# Substitutions in a minibinder against a type I restriction-modification specificity subunit

The surface that the binder covered was one face of a long helix, together with a short stretch near the target's N-terminus. Leucine, isoleucine and phenylalanine side chains formed a nonpolar stripe there, bordered by polar and charged residues. The target was specificity subunit S of a bacterial type I restriction-modification system, and the binder was a 63-residue protein of three helices.

Target sequence: MAQHSFLQNLLQGQAVEWRALGEVCELKRGQTITAKTKKDGNIPVISGGQQPAYYNAEFNREGETITVAGSGAYAGHLLFWNEPIYVSDAFSVKPDLNILNTKYVFHFLLNNQNWIYNLKKGSGVPHVYPKDLAKLQIPIPPLSVQSQIVQILDTFTELTDQLTTELSMRQKQYQYYQDLLLTFDEKISGGE

Starting binder: MTEEEGIIELILSAPSTPEARESIRKKFEKLKNLARKAAGEEAGNEFFEEFLEILRKLVEEAR

Computed backbone of the complex, before any changes:
């Protein structure tokens, strides 16, 4: 109801085209680390996990980059980077910036994260392939609308992250007072 | 008390720092202003109020 009015005002009657992700983004596989590129450094190496596998001296992607884990239990896991990285057992998603805002694409993909995880294939080590993700249909509102959506969603994320942190700290506070008030010393409770 | 401040009270306890409370208030205000900028004052306010209602219900369910 309020969302319909908000969306109508945001779009100002403009039609929204849908296109396959592979038509509007470059989905590019990473490169195996060779002996030549295998040097300790500060560049995150992105593979099949939810975090960087290790840190390298060289990069093969820079600027705003979306990465998709290529194999393993977390194949399909999405990360966003705005620094030099080395993509290994993963692939990058780079939008055509004349059409799509990178953070807009990232938020859209996050909204589809479970569907992306379900692309996993293989009886052994599961994989997610660029060609299967490339088929995902993405709505393309005007770039100005994409920017407004990104600002709103980034603020949601910041807010929910901070609220989650505060809730975790409240639970820790309860545990502290629980220990304080329920831990008895045979001689003198708590005060010595 | 504003509806935002009510949600902050549901989440935060008295030991919470004034800085954390103020930071959360600023994010709520930022979101309200972004919604109003994107869709106009009336539609933006309605969107923000619906967001607060949904958030409060989710916080109450998590407690």
């Amino acid at each position: 109801m309020a969302q319909h009015s908000f969306l109508q005002n945001l779009l100002q009657g403009q039609a929204v085209e849908w296109r396959a992700l592979g038509e509007v983004c470059e989905l590019k596989r990473g490169q195996t680390i060779t002996a030549k590129t295998k040097k300790d450094g500060n560049i995150p190496v992105i593979s099949g996990g939810q975090q960087p596998a290790y840190y390298n001296a060289e990069f093969n992607r820079e600027g705003e980059t979306i990465t998709v884990a290529g194999s393993g239990a977390y194949a399909g896991h999405l990360l966003f980077w705005n620094e030099p990285i080395y993509v290994s057992d993963a692939f990058s998603v780079k939008p055509d910036l004349n059409i799509l805002n990178t953070k807009y694409v990232f938020h859209f993909l996050l909204n589809n994260q479970n569907w992306i995880y379900n692309l996993k294939k293989g009886s052994g080590v599961p994989h997610v392939y660029p060609k299967d993700l490339a088929k995902l249909q993405i709505p393309i509102p005007p770039l100005s609308v994409q920017s407004q959506i990104v600002q709103i969603l980034d603020t949601f994320t910041e807010l929910t992250d901070q609220l989650t942190t505060e809730l975790s700290m409240r639970q820790k506070q309860y545990q502290y007072y629980q220990d304080l008030l329920l831990t008895f010393d045979e001689k003198i409770s708590g005060g010595e | 008390m504003t509806e935002e401040e009510g949600i902050i009270e549901l989440i935060l306890s008295a030991p919470s720092t004034p800085e954390a409370r103020e930071s959360i208030r600023k994010k709520f205000e930022k979101l309200k202003n972004l919604a109003r900028k994107a869709a106009g004052e009336e539609a933006g306010n309605e969107f923000f109020e619906e967001f607060l209602e949904i958030l409060r219900k989710l916080v109450e369910e998590a407690r």

All structures and binding outcomes here were predicted by computer, and none was measured in an experiment.

The binder's second helix lay along the stripe, with Ile24, Phe28 and Leu31 covering target Ile152, Phe156, Leu159 and Leu163. At one end, binder Ala39, Ala43 and Phe47 met the patch around target Phe6 and Asn9. At the other, the first helix faced target Glu166, Leu167 and Arg170. Each trial made substitutions in the template, meaning the best design so far, and was compared with it.

## Trial 1: L12V, S13E and S23E

Together, L12V, S13E and S23E left predicted binding essentially unchanged. Binder Val12 rested against target Glu166 as leucine had, and Glu13 lay against target Arg170, which serine had only grazed. Binder Glu23, however, gave up serine's hydrogen bond to target Gln162. These effects may have cancelled, or each may have mattered little. The starting design remained the template.

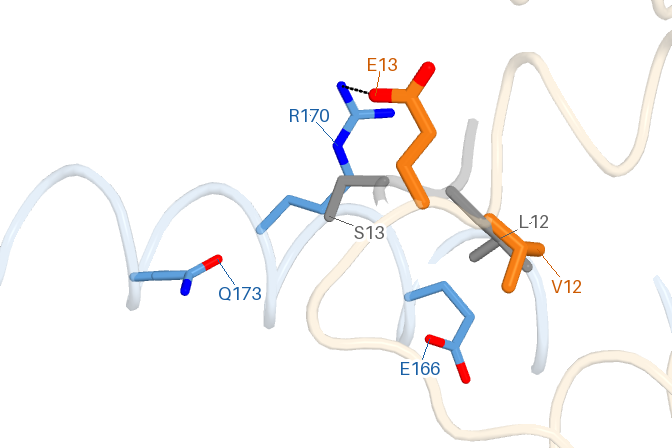
L12V and S13E beside target Glu166, Arg170 and Gln173, with old side chains in gray, new ones in orange and target residues in blue. Here and below, any dashes link polar atoms that lie close in one sampled model; only those that persist from model to model count as bonds in the text.

## Trial 2: A20N

The substitution A20N was predicted to be neutral and was not kept. Binder Ala20, in the second helix, had scarcely reached target Gln162 and Glu166, whereas asparagine formed a hydrogen bond with Glu166. Such a bond may earn little at an interface edge, where water can satisfy both partners.

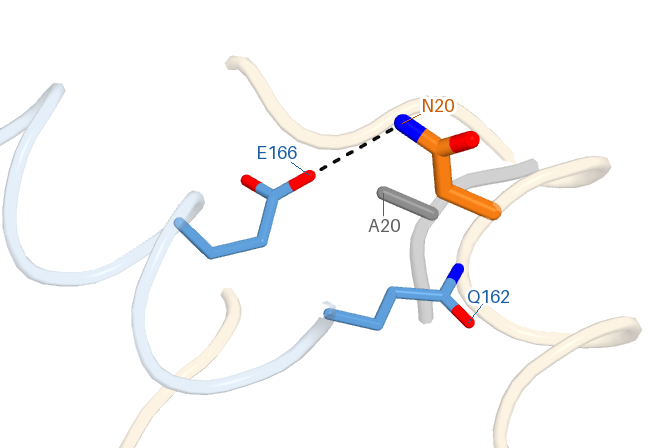
A20N with target Gln162 and Glu166.

## Trial 3: L12M

L12M brought neither a predicted gain nor a loss, so the template stood. Methionine leaned on target Glu166, as leucine and valine had. A charged neighbor probably offered little that could distinguish these nonpolar side chains.

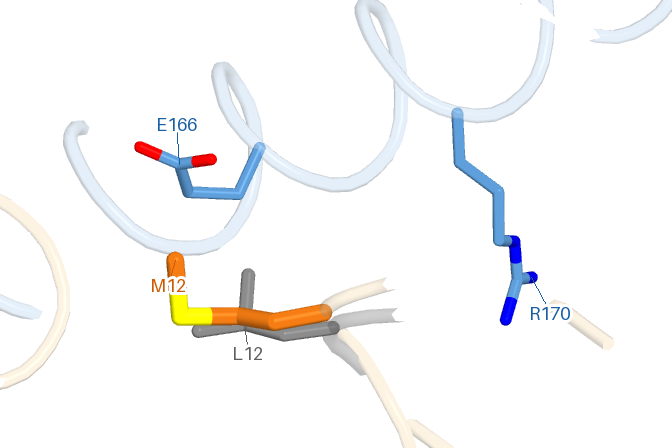
L12M near target Glu166 and Arg170.

## Trial 4: A20K and K30T

With A20K and K30T, predicted binding stayed level, and neither was retained. Binder Lys20 formed a salt bridge with target Glu166, while the shorter Thr30 largely withdrew from target Thr155. The new charge pair may have offset that withdrawal, although the asparagine result also suggested little reward for engaging Glu166 from this position.

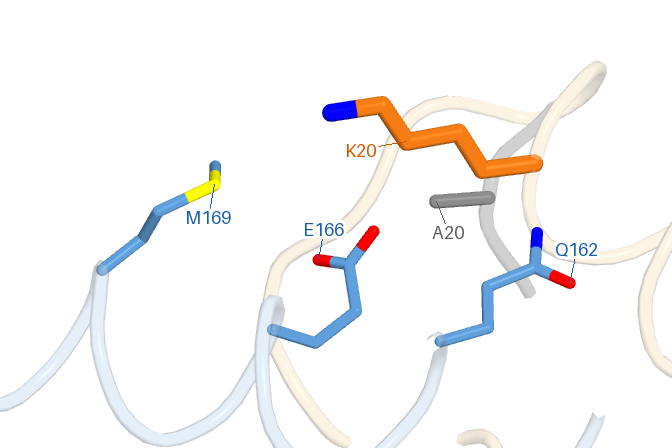
A20K with target Gln162, Glu166 and Met169.

## Trial 5: S13H

S13H made no appreciable difference to predicted binding and was set aside. Binder Ser13 had only brushed target Arg170, and histidine found no lasting partner. This first-helix side chain appeared to contribute little.

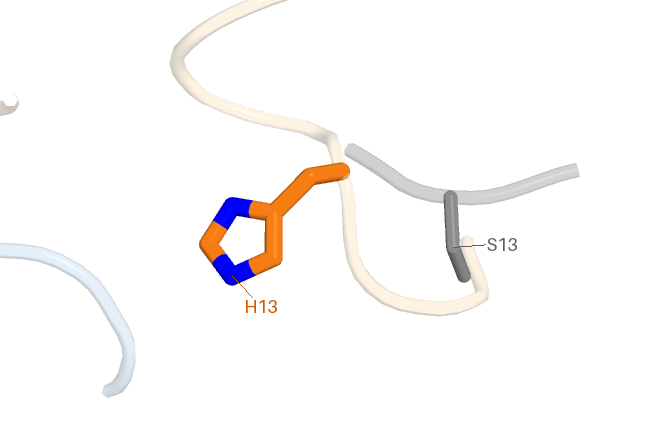
S13H, with the old binder laid onto the new pose and no target residue near enough to draw.

## Trial 6: S23Y, F28D and A43L

Combining S23Y, F28D and A43L caused a large predicted loss. In the template, binder Ser23 hydrogen-bonded to target Gln162, Phe28 covered target Leu159, and Ala43 touched target Asn9. The variant could not be placed reliably, so its contacts were unknown. Burying a charged aspartate against leucine was a plausible cause, but the two bulkier substitutions could also have contributed. All were dropped.

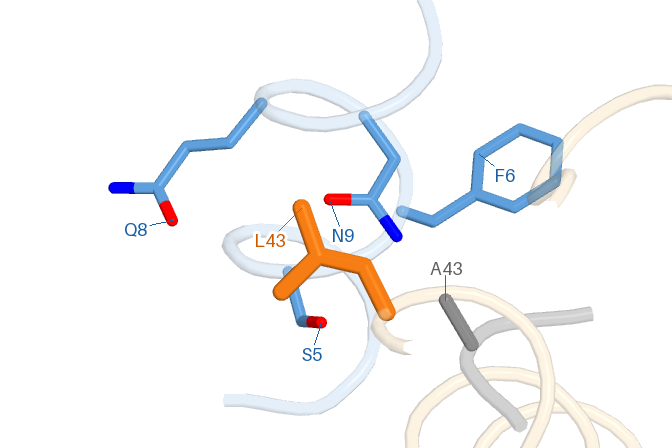
A43L near target Ser5, Phe6, Gln8 and Asn9, with the variant laid onto the earlier design's pose.

## Trial 7: A43V

A43V produced a large predicted gain and entered the template. Binder Ala43, in the third helix, had reached only target Asn9, while valine also contacted Ser5 and Phe6. Its compact, branched side chain probably filled space beside the aromatic ring. Whether leucine had been too large here remained open, since it was never tried alone.

The far end shifted too. Binder Ala14 met target Leu167 and binder Pro15 met target Glu166, while binder Leu12 left Glu166 and Ile11 lost its backbone hydrogen bond to target Arg170.

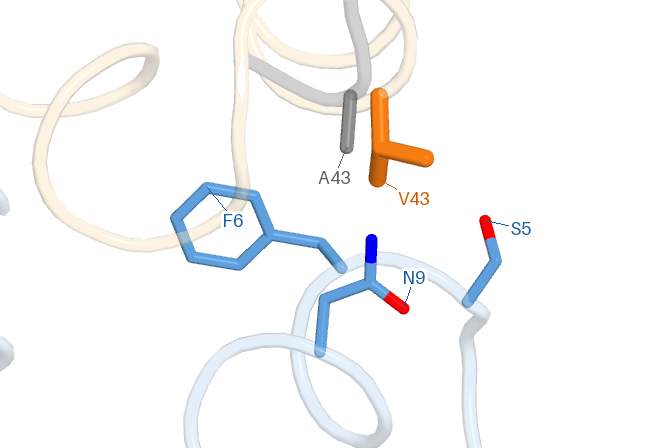
A43V with target Ser5, Phe6 and Asn9.

## Trial 8: P15N, S16H and A39Q

A large predicted loss followed P15N, S16H and A39Q, and the template was kept. In the binder's loop, Asn15 lay against target Arg170 instead of Glu166, which His16 now contacted. Binder Gln39 hydrogen-bonded to target Asn9 and the backbone of Phe6, residues alanine had already engaged. Nearby, binder Ala35 lost target Phe6 and Val43 lost target Ser5. Glutamine may have crowded this patch, though its effect could not be separated from the loop changes.

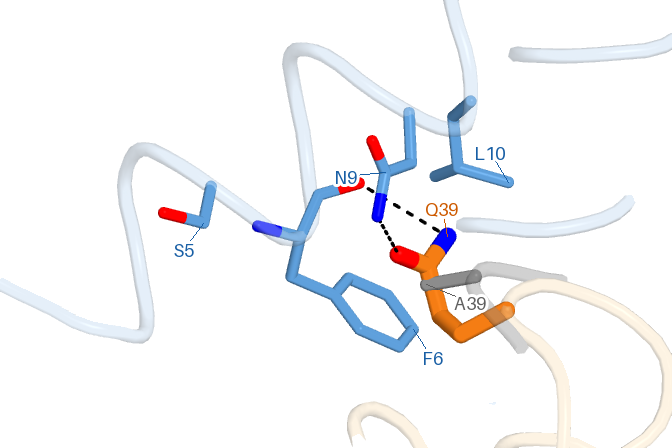
A39Q among target Ser5, Phe6, Asn9 and Leu10.

## Trial 9: P15N and E50S

The pair P15N and E50S gave a predicted loss and was discarded. Binder position 15 exchanged target Glu166 for Gln173, and the hydrogen bond from position 50 moved from target His4 to Gln3. Binder Ala14 and Ala62 both left target Leu167, although Ile11 reached it. The binder seemed to sit less favorably, with neither substitution clearly responsible.

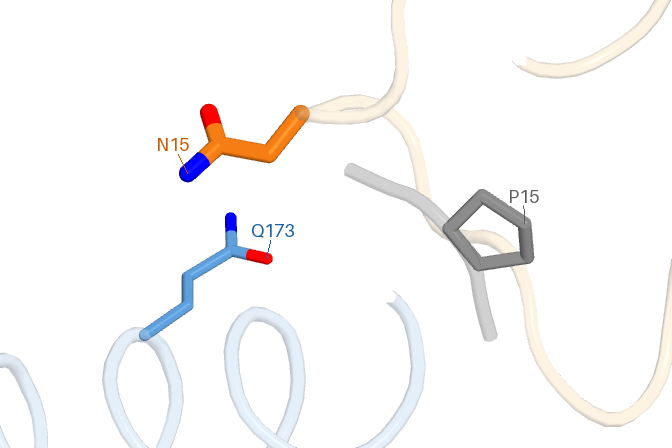
P15N and target Gln173, with the old binder laid onto the new pose.

## Trial 10: I24M and L58M

I24M and L58M yielded a predicted gain, and both were carried forward. Binder Met24 kept isoleucine's contacts with target Leu159, Gln162 and Leu163. In the third helix, Leu58 had lacked a consistent partner, but Met58 reached target Leu163, as did neighboring Val59. Flexible nonpolar side chains plausibly enclosed that leucine more fully, outweighing the loss of binder Ser23's hydrogen bond to target Gln162. The credit belonged to the pair.

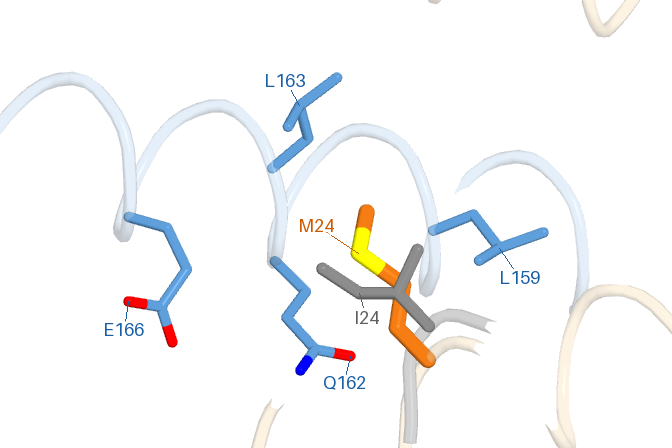
I24M with target Leu159, Gln162, Leu163 and Glu166.

## Trial 11: F28Y, A39M and L55F

Introducing F28Y, A39M and L55F led to a predicted loss, leaving the template as it was. Binder Tyr28 stayed on target Leu159, and Phe55 added target Phe156 and Leu159 to leucine's contacts, but binder Phe51 lost Leu159. Binder Met39 reached target Leu10 while surrendering the backbone hydrogen bond to target Asn9. The larger side chains may have displaced neighbors that already fitted well.

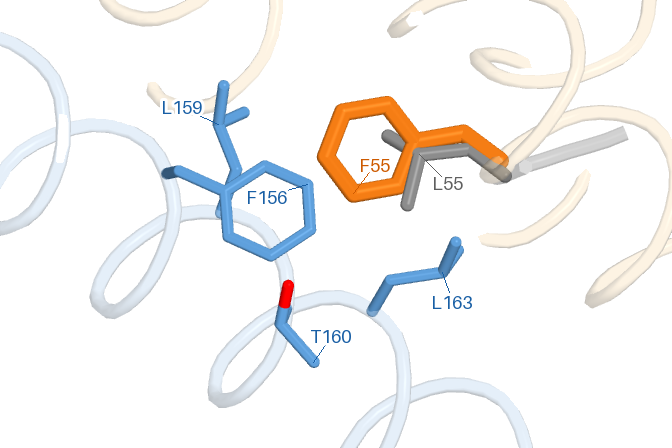
L55F against target Phe156, Leu159, Thr160 and Leu163.

## Trial 12: P15N and M24T

For P15N with M24T, the predicted loss was large, and neither was kept. Binder Thr24 hydrogen-bonded to target Gln162 but abandoned methionine's contacts with target Leu159 and Leu163. Binder Asn15 lost proline's contact with target Glu166. A short polar side chain probably covered the stripe poorly, and the loop change may have added to the cost.

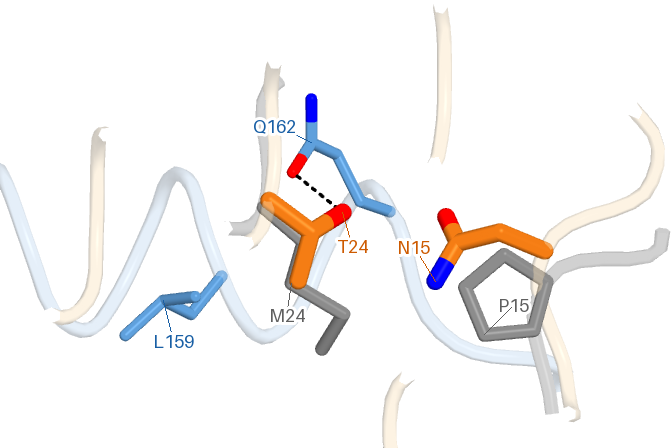
M24T and P15N with target Leu159 and Gln162, the old binder laid onto the new pose.

## Trial 13: A35M

A35M resulted in a predicted loss, and the template stood. Methionine, in the binder's second helix, kept alanine's contact with target Phe6 and extended to target Ile152. Binder Phe47 meanwhile left Ile152 and touched target His4. The added reach may therefore have come at the expense of a useful aromatic contact.

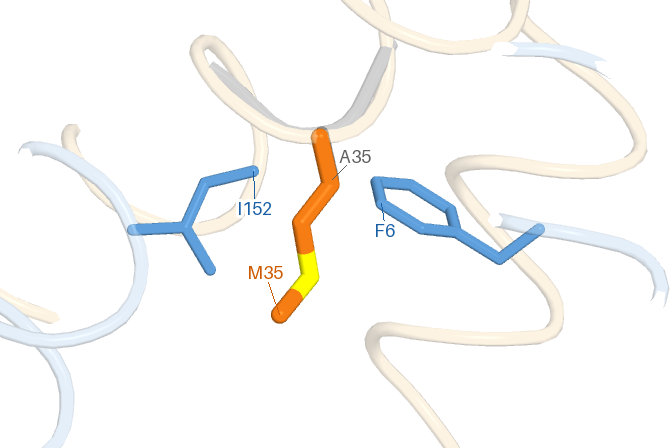
A35M with target Phe6 and Ile152.

## Trial 14: A14I, P15Y and E50T

The set A14I, P15Y and E50T showed a predicted loss and was not adopted. Binder Ile14 spread from target Leu167 onto Leu163 and Glu166, and Tyr15 hydrogen-bonded to the target backbone at Gln162 and Leu163. In exchange, binder Ile11 lost target Leu163, and Thr50 lacked glutamate's hydrogen bond to target His4. Crowding near the first helix or the missing bond could have explained the result.

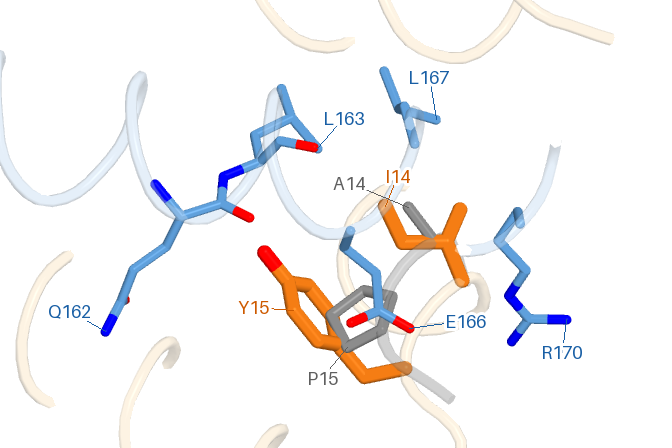
A14I and P15Y beside target Gln162, Leu163, Glu166, Leu167 and Arg170.

## Trial 15: A14T and M24L

A predicted loss accompanied A14T and M24L, so both were dropped. Binder Thr14 added target Leu163 and Glu166 to alanine's contact with Leu167, while binder Leu24 held target Leu159 and Gln162 but no longer reached Leu163. This suggested that shape mattered at position 24 as well as nonpolar character, although threonine may have shared the blame.

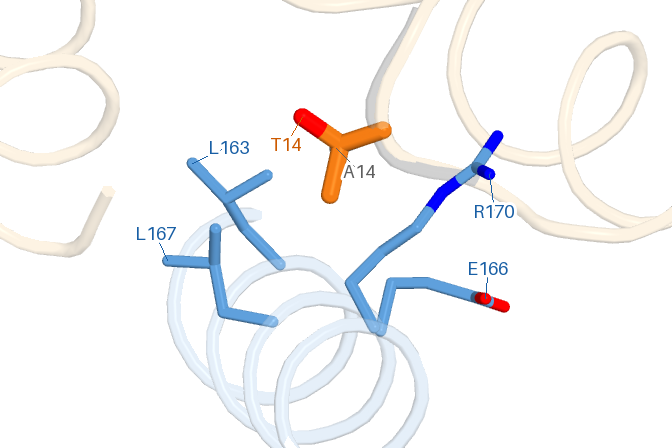
A14T with target Leu163, Glu166, Leu167 and Arg170.

## Trial 16: P15A, F28M and A35M

P15A, F28M and A35M together gave a predicted gain, and the variant became the template. Binder Ala15 made only faint contact with target Glu166, but neighboring Ser16 now hydrogen-bonded to it through both backbone and side chain. Binder Ser23 regained its bond to target Gln162, and Met28 replaced phenylalanine on target Leu159.

Binder Met35 touched target Phe6 and Ile152, just as in its unfavorable trial alone, so those contacts did not explain the reversal. Removing proline may have relaxed the loop, or the flexible Met28 may have eased packing.

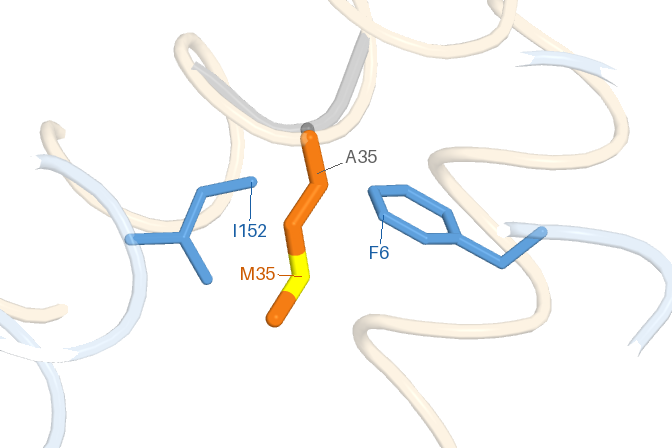
A35M beside target Phe6 and Ile152.

## Trial 17: L31V and A62P

L31V and A62P left predicted binding about where it was, and the template was retained. Binder Val31 kept target Thr155 but lost Ile152. Binder Pro62 gave up alanine's contact with target Leu167 and its backbone hydrogen bond to target Gln171. The contacts did not reveal why this cost so little.

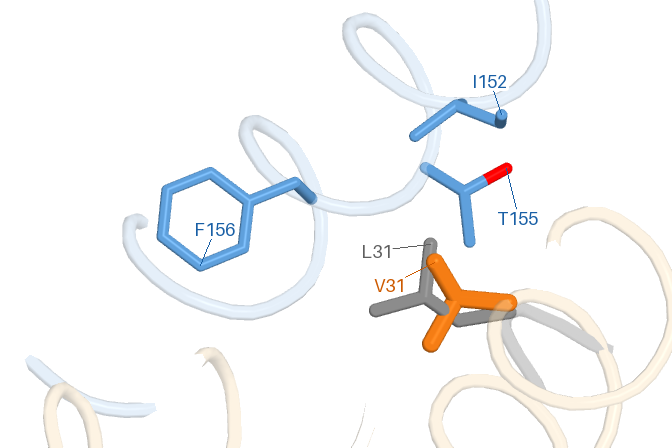
L31V with target Ile152, Thr155 and Phe156.

## The design with P15A, I24M, F28M, A35M, A43V and L58M

The best design in the series came from trial 16. It showed a large predicted gain over the start, and its interface was modelled with confidence.

Final binder: MTEEEGIIELILSAASTPEARESMRKKMEKLKNLMRKAAGEEVGNEFFEEFLEILRKMVEEAR

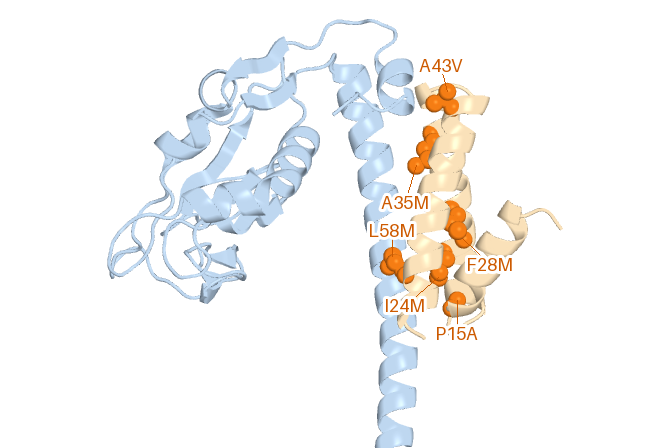
The whole final complex, with the target in pale blue, the binder in pale orange and side chains that differ from the start as orange spheres.

## What this target wanted from a binder

The predictions favored nonpolar coverage of target Phe6 and of the stripe from Ile152 to Leu167. The clearest preference was for valine over alanine at binder position 43. Methionines at binder positions 24, 28 and 58 suited target Leu159 and Leu163, though each arrived with other substitutions, and Met35 was favored only alongside Ala15 and Met28. Binder Phe47, Phe51 and Leu55 extended the nonpolar face. Along its border, binder Ser16 hydrogen-bonded to target Glu166, Ser23 and Lys27 to target Gln162, and Glu50 to target His4.

The predictions disfavored variants with charged or short polar residues at binder positions 28 or 24, larger side chains at 14, 39 or 55, asparagine or tyrosine at 15, or shorter replacements for Glu50, although all these warnings came from combined substitutions. Changes at binder positions 12, 13 and 20 made little difference. Overall, predicted binding favored side chains that fitted the nonpolar surface, and an added hydrogen bond or salt bridge at its edge was no assurance of a gain.